Side-chain replacements in a nanobody directed at a sponge calponin-homology domain

The site on this calponin-homology (CH) domain-containing protein from Amphimedon queenslandica posed a problem of mixed chemistry. Its helices and an adjoining loop placed charged and polar groups beside aromatic and aliphatic ones, so a binder had to cover nonpolar surface without stranding groups that would otherwise bond to water. All structures and binding changes below were computed from modelled interfaces, and none was measured.

Target sequence: MSSLVEEMESKTSLDAEWKRIQEKTFTRWCNEQLKYREIVLSDLAEGLSNGVNLIHLLELLSTKPLGRYNKKPRVHAQRMENVDMALNFITKIEKIRLVNIGSGDIVGGNKKLILGLIWTLILHYQINLGLGLNDKSKNQKMSAKKALLGYINSKIPEKNIKDFTSDWNDGTAVAALVDGIAPGLCPEAETMDPKDALANAQHAMKLAEDWLSVPMNYRIM

Starting nanobody: QVQLQESGGGLVQAGGSLRLSCAASGRIFYTLLEGWYRQAPGKERELVATIDFRGRTKYADSVRGRFTIARDNAKNTVYLQMNSLNPEDTAVYYCNALAYPNPDGPSYDYWGQGTQVTVSS

Predicted starting complex, target first:
């Protein structure tokens, strides 16, 4: 068996596993928001396709009403109207950039594009706002380092991170953070051997780049 | 059918403190955002503070550090603690809730009738 064939087969199996994990993780994330309206999605693409739950999700994330929509859409046009309103809210009110996604993709249940949409919402509402990057205070604000440590420890409290140096040396903290931001993305974080520091860090950084679009200083092993 | 009732206003000397309360009555199914606004004579109503259903707060620059908004979910009441008051804080204070009284219906902005706060020098 050639090294190239084994590498291709391993990558294909890894990509399929990560897609399944990503779909499960993003469904859980949506449900953590939607629980405030007693909504539970069992299937992400189907659950969002008529626009109703997407509108609920956006109202919960933004704390803004989107307006009047079809509460119980019965036909394709009503589903399209709901999803059009949601996408307009995202792009025109919240000023969030969307790429290569239209209302038909969501109503049609396109899993890849729906996952991309949900990731974009996670990035905007959970990461950017959680770091306070859009909050401009005139008063003395908490240092960026202290705020970032607080955010990190809210995601991986079990690691008890106190610095940006020694606590990160074995790569297990960065792996845990990737999994903490998107639960289930790096399940190996719990079982990583600290002695494999470079491999741990490279694996976690690759997952973050491939699935989270996080610009990281990244090296191939 | 949802009503908001403010209380706790009154006359206070500069440097003093007041705590406003906003109690909601009637059926509220979901709340998105609650807050306090104020309107001085001859001026437009302005935002003072908000608190969302998760407890996240925002403040107008003019009151940051002096005012604190808080919610008591058990009592369905929102508070505004106002410290270090000055005469420019004199206004009618209104509480506001953006909420759904019915899970199948639209959202509404609910407003209280207002409570006067007067800060004398």
């Amino acid at each position: 068996m050639s090294s190239l064939v084994e590498e291709m087969e391993s990558k294909t199996s890894l990509d399929a596993e990560w897609k399944r994990i990503q779909e499960k993780t993003f469904t859980r994330w949506c449900n953590e928001q939607l629980k405030y309206r007693e909504i539970v999605l069992s299937d992400l693409a189907e659950g969002l396709s008529n626009g109703v739950n997407l509108i609920h999700l956006l109202e919960l994330l933004s704390t803004k009403p989107l307006g009047r929509y079809n509460k119980k859409p019965r036909v394709h046009a009503q589903r399209m109207e709901n999803v059009d309103m949601a996408l307009n809210f995202i792009t025109k009110i919240e000023k969030i950039r969307l790429v290569n996604i239209g209302s038909g993709d969501i109503v049609g249940g396109n899993k890849k594009l729906i996952l991309g949409l949900i990731w974009t919402l996670i990035l905007h509402y959970q990461i950017n706002l959680g770091l306070g990057l859009n909050d401009k205070s005139k008063n003395q604000k908490m240092s960026a380092k202290k705020a970032l440590l607080g955010y990190i420890n809210s995601k991986i409290p079990e690691k008890n991170i106190k610095d940006f140096t020694s606590d990160w040396n074995d790569g297990t903290a960065v792996a845990a953070l990737v999994d903490g931001i998107a639960p289930g993305l790096c399940p190996e974080a719990e079982t990583m051997d600290p002695k494999d520091a470079l491999a741990n860090a490279q694996h976690a950084m690759k997952l973050a780049e491939d699935w989270l679009s996080v610009p990281m200083n990244y090296r191939i092993m | 059918q949802v009503q908001l009732q403010e209380s706790g206003g009154g006359l206070v000397q500069a440097g003093g403190s007041l705590r406003l309360s906003c109690a909601a009555s009637g059926r509220i199914f979901y709340t998105l955002l609650e807050g306090w606004y104020r309107q001085a004579p001859g001026k437009e109503r302005e935002l003072v503070a908000t608190i969302d259903f998760r407890g996240r707060t925002k403040y107008a620059d003019s009151v940051r550090g002096r005012f604190t908004i808080a919610r008591d979910n058990a009592k369905n009441t929102v508070y505004l603690q106002m410290n270090s008051l000055n005469p420019e804080d004199t206004a009618v204070y209104y509480c506001n809730a953006l909420a759904y009284p019915n899970p199948d219906g639209p959202s509404y902005d609910y407003w209280g009738q207002g409570t006067q706060v007067t800060v004398s020098s």

Residues were numbered sequentially along each chain, not by an antibody convention. Each trial altered the parent sequence, meaning the best nanobody up to that point, and was compared with it.

Trial 1 made the replacement Asp52Glu in CDR2, where the aspartate only grazed target Thr63. The predicted affinity trailed that of the parent sequence. No reliable binding arrangement emerged for the variant. The charge was preserved, so the extra methylene may have been hard to accommodate.

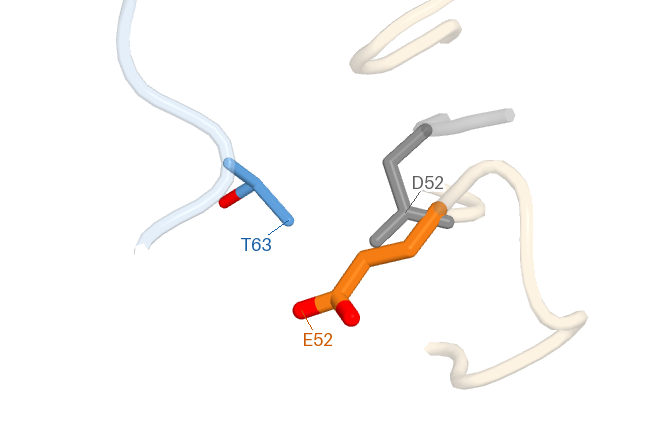
Asp52Glu near target Thr63, with the old side chain in gray, the new one in orange and target residues in blue. Here and below, any dashes link polar atoms that lie close in one sampled model; the description keeps to bonds found in a majority of the models.

Trial 2 introduced Arg56Lys at a CDR2 position with no persistent target contact. Upon this replacement, the complex was predicted to form less readily. The variant could not be placed on the target with confidence, and the arginine's contacts offered no explanation.

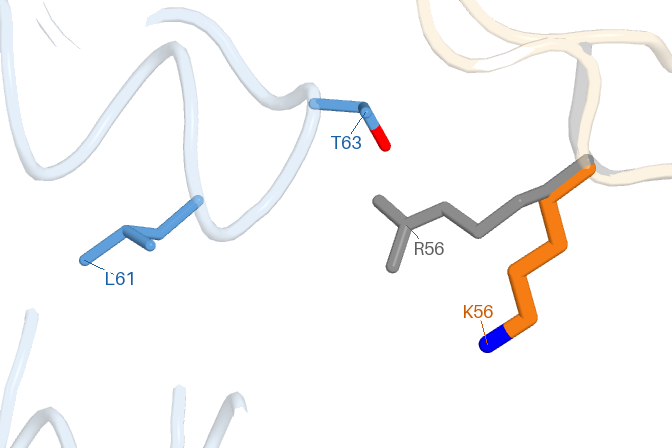
Arg56Lys near target Leu61 and Thr63, with the variant laid onto the earlier design's pose.

Trial 3 tested Phe53Leu in CDR2, where the ring rested against target Tyr36, Leu60 and Thr63. The replacement enhanced predicted affinity and was carried forward. Leucine kept only Tyr36, and the nanobody shifted. Binder Tyr30 reached target His56, binder Leu32 reached Thr63, and binder Arg56 hydrogen-bonded to the backbone of target Leu61, while binder Leu98 left target Pro65. The smaller side chain probably let its neighbors settle more favorably.

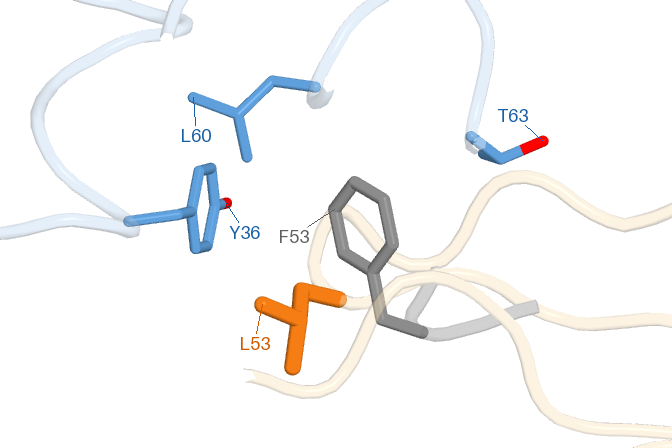
Phe53Leu with target Tyr36, Leu60 and Thr63.

Trial 4 combined Tyr30Arg in CDR1, Leu53Val in CDR2 and Asp104Thr in CDR3. The tyrosine had lain against target Arg37 and His56, the leucine against Tyr36, and the aspartate had brushed Lys71. Together the replacements seemed unfavorable to predicted binding, and the model found no dependable pose. An arginine facing Arg37 could have been repelled, but no single change could be blamed.

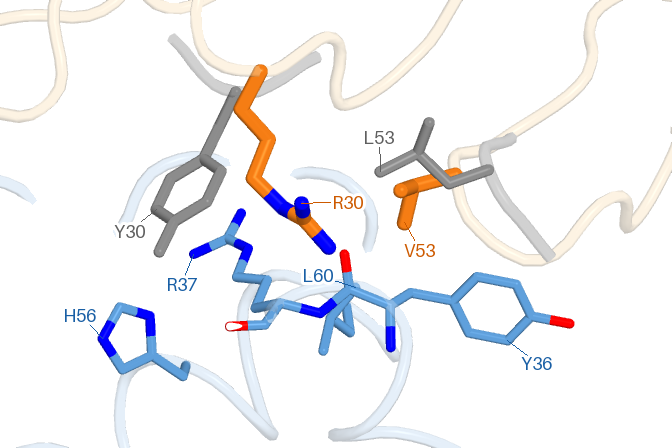
Tyr30Arg and Leu53Val near target Tyr36, Arg37, His56 and Leu60, with the variant laid onto the earlier design's pose.

Trial 5 made Ser107Ala in CDR3, where serine sat against target Pro65. The computed affinity exceeded that of the parent sequence, and the alanine was retained. It touched the same proline, whose nonpolar ring plausibly suited a methyl group better than a hydroxyl in need of a partner.

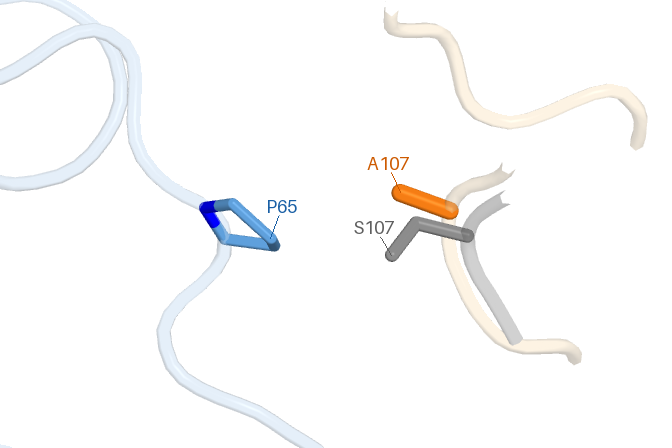
Ser107Ala beside target Pro65.

Trial 6 introduced Tyr100Arg in CDR3, where tyrosine both lay against and hydrogen-bonded to target Glu59. The complex was predicted to form far less readily. Arginine nevertheless made a salt bridge with Glu59 and a hydrogen bond to the backbone of target Gly67. Among other rearrangements, the backbone of binder Pro103 switched its hydrogen bond from target Lys71 to Tyr69, and binder Arg54 left target Tyr36. The ion pair apparently could not make up for the fit of the phenol ring.

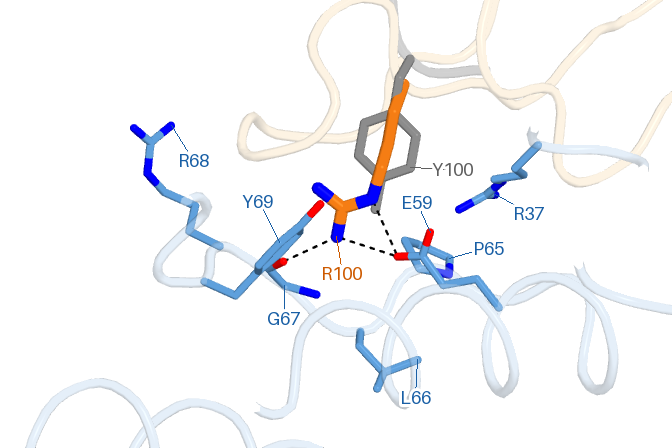
Tyr100Arg among target Arg37, Glu59, Pro65 and Gly67.

Trial 7 tested Tyr30Ile, removing the ring that contacted target Arg37 and His56. The replacement sharply reduced predicted affinity. Isoleucine touched target Tyr36 and Arg37 but missed His56, and the nanobody moved. Binder Phe29 and Pro103 gained contacts with Arg37, and Leu98 with target Pro65, but binder Tyr100 lost its packing on Glu59 and Pro103 its bond to Lys71. A short, branched side chain seemed unable to span the surface that tyrosine had covered.

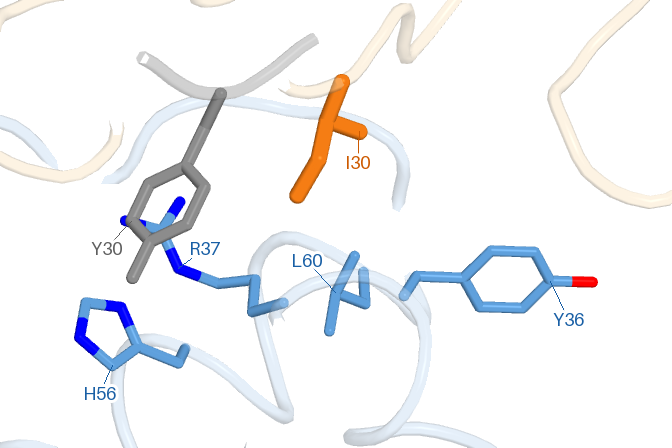
Tyr30Ile with target Tyr36, Arg37, His56 and Leu60.

Trial 8 made Tyr100Trp, exchanging the partner of target Glu59 for another aromatic residue. It appeared strongly unfavorable to modelled binding, and no credible pose resulted. The indole is bulkier and holds its hydrogen-bond donor elsewhere, so, taken with the arginine result, this suggested a need for tyrosine's particular geometry.

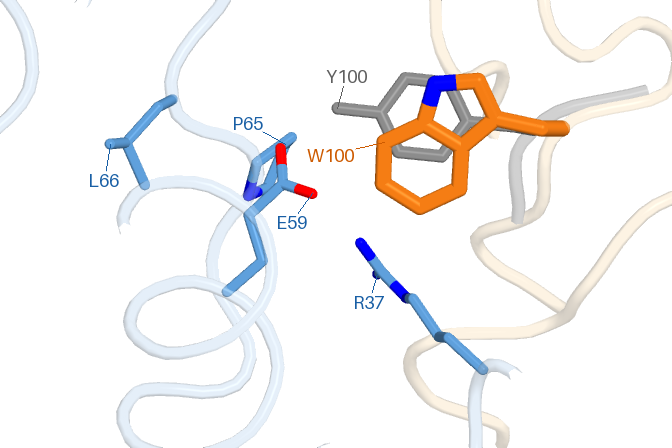
Tyr100Trp near target Arg37, Glu59, Pro65 and Leu66.

Trial 9 introduced Leu32His in CDR1, where leucine nestled against target Glu59, Thr63 and Pro65. The expected affinity fell far below that of the parent sequence. The variant's position on the target was left uncertain. A flat, polar imidazole was probably a poor match for the nonpolar portions of these residues.

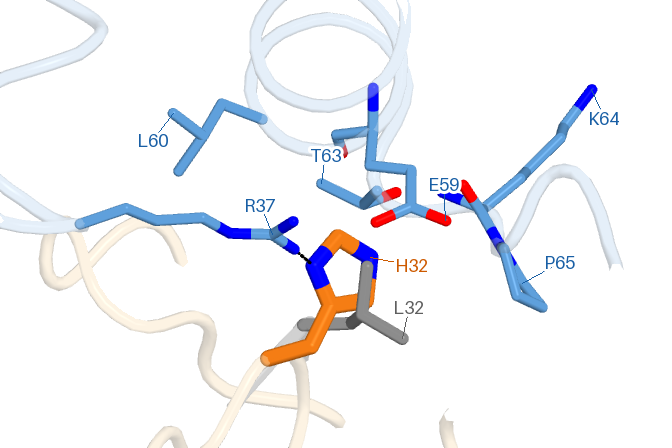
Leu32His near target Glu59, Thr63, Lys64 and Pro65.

Trial 10 tested Asp52Val, the aspartate by then resting against target Thr63. Upon this replacement, the complex was predicted to form much less readily, and no trustworthy arrangement was found. Since glutamate had also fared poorly, neither charge nor small size alone seemed sufficient. Aspartate may have helped shape CDR2, although the contacts did not establish this.

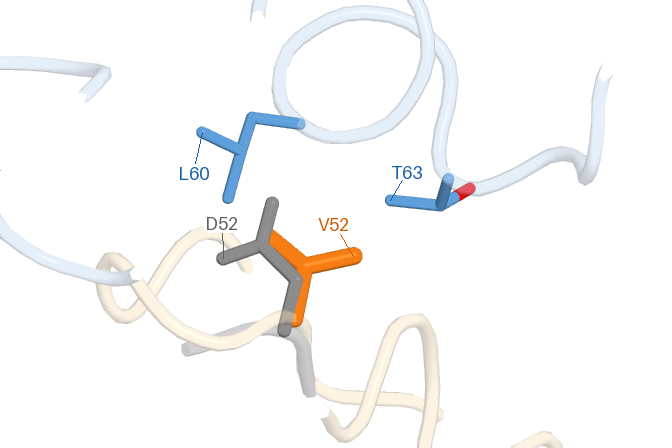
Asp52Val near target Leu60 and Thr63, with the variant laid onto the earlier design's pose.

Trial 11 made Leu53Phe, restoring the original residue where leucine touched target Tyr36. The replacement reduced predicted affinity. The ring regained target Leu60 and Thr63, binder Arg54 bonded to the Leu60 backbone, and binder Leu98 returned to Pro65. However, binder Tyr30 lost target His56 and binder Leu33 lost Thr63. As in trial 3, the larger side chain seemed to gain its own contacts at the expense of CDR1.

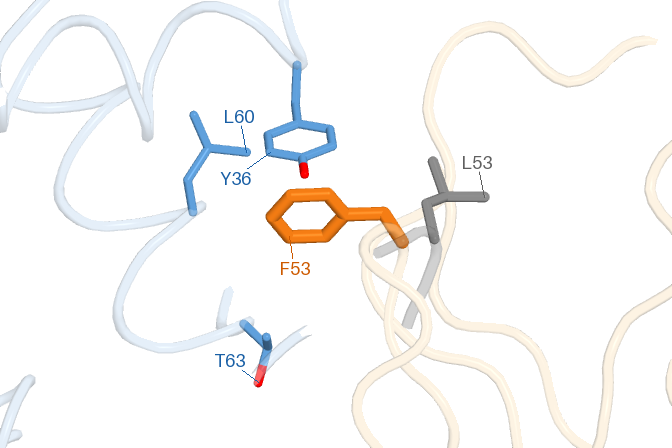
Leu53Phe with target Tyr36, Leu60 and Thr63, the old binder being laid onto the new pose.

Trial 12 combined Arg54Gln in CDR2 with Pro103Arg and Asp109Glu in CDR3. Arg54 had hydrogen-bonded to target Gln33 and leaned on Tyr36 and Leu61, the Pro103 backbone had bonded to target Lys71, and Asp109 had no lasting contact. The set appeared favorable to predicted binding, and all three were carried forward. Gln54 kept Gln33 and Tyr36 but released Leu61, Arg103 only skimmed Lys71, and Glu109 stayed clear of the target. Binder Leu32 additionally reached target Lys64. The contacts did not clearly explain the gain, which could not be assigned to any one replacement.

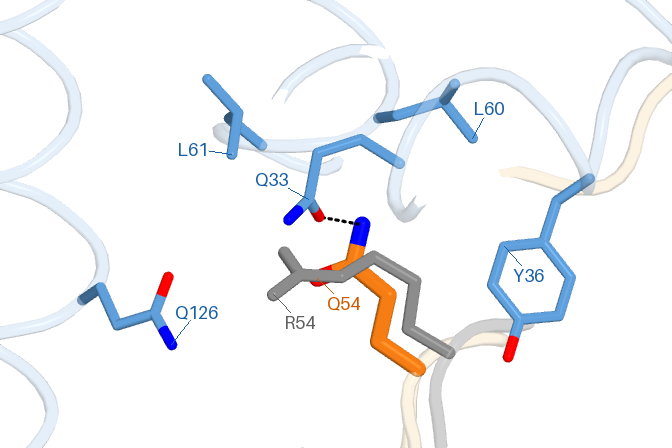
Arg54Gln with target Gln33, Tyr36, Leu60 and Leu61.

Trial 13 introduced Tyr30Glu, again at the position facing target Arg37 and His56. The predicted affinity trailed that of the parent sequence by a wide margin. Glutamate formed a salt bridge with Arg37 but did not reach His56, and binder Leu32 and Tyr100 both lost their packing on target Glu59. Complementary charge was apparently no substitute for the ring's broad surface.

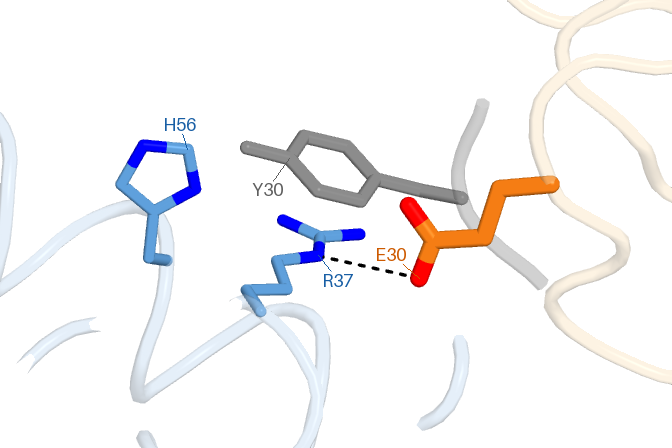
Tyr30Glu beside target Arg37 and His56.

Trial 14 tested Leu33Asn in CDR1, where leucine contacted target Thr63. The complex was predicted to form far less readily, and the model did not settle on a pose. An amide of similar size may have removed nonpolar packing needed against the threonine or within the nanobody itself.

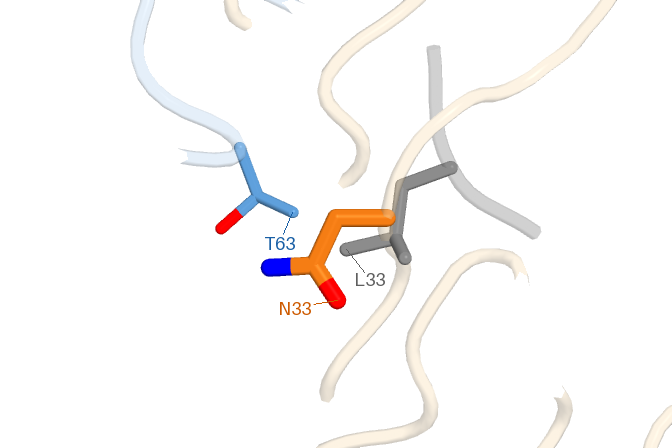
Leu33Asn near target Thr63.

Trial 15 made Tyr30His, placing a smaller ring where tyrosine met target Arg37 and His56. The replacement greatly reduced predicted affinity. Histidine stayed against Arg37 and hydrogen-bonded to the backbone of target Tyr36 but, like isoleucine and glutamate, missed His56. Tyrosine's reach therefore seemed to matter, beyond aromatic character alone.

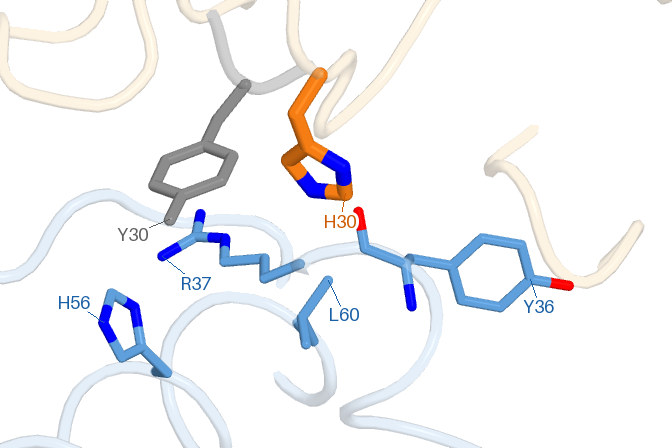
Tyr30His with target Tyr36, Arg37, His56 and Leu60.

The best design overall came from trial 12 and carried Phe53Leu, Arg54Gln, Pro103Arg, Ser107Ala and Asp109Glu. It was predicted to bind far better than the starting nanobody, although its interface was modelled with only moderate confidence.

Final nanobody: QVQLQESGGGLVQAGGSLRLSCAASGRIFYTLLEGWYRQAPGKERELVATIDLQGRTKYADSVRGRFTIARDNAKNTVYLQMNSLNPEDTAVYYCNALAYPNRDGPAYEYWGQGTQVTVSS

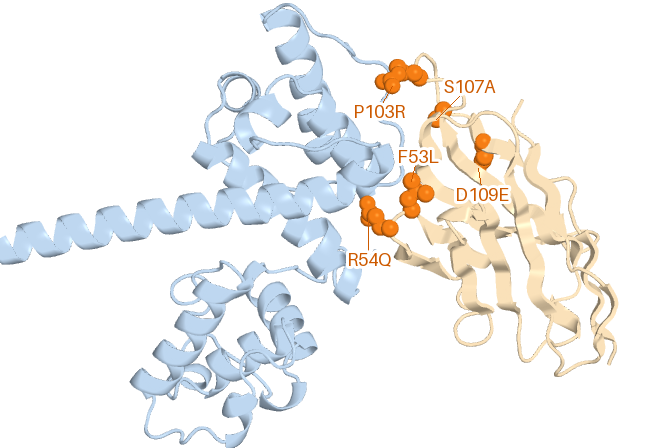
The final complex, with the target in pale blue, the binder in pale orange and side chains differing from the start as orange spheres.

The predictions favored a binder with tyrosine at position 30, spanning target Arg37 and His56, and another at 100, packed against and hydrogen-bonded to target Glu59. They favored nonpolar side chains along the target's Thr63 to Pro65 loop, namely Leu32, Leu33 and the small Ala107. In CDR2 they preferred aspartate at 52 beside target Thr63, leucine over phenylalanine at 53 against target Tyr36, and arginine at 56, which in the final model bonded to the backbone of target Leu60 and Leu61. Both residues tried at 54 could donate a hydrogen bond to target Gln33, though glutamine was never tested alone. The changes to avoid, by these predictions, were trading either tyrosine for a salt bridge or a differently sized side chain, making the CDR1 leucines polar, and assuming that conservative replacements at 52 or 56 would be harmless.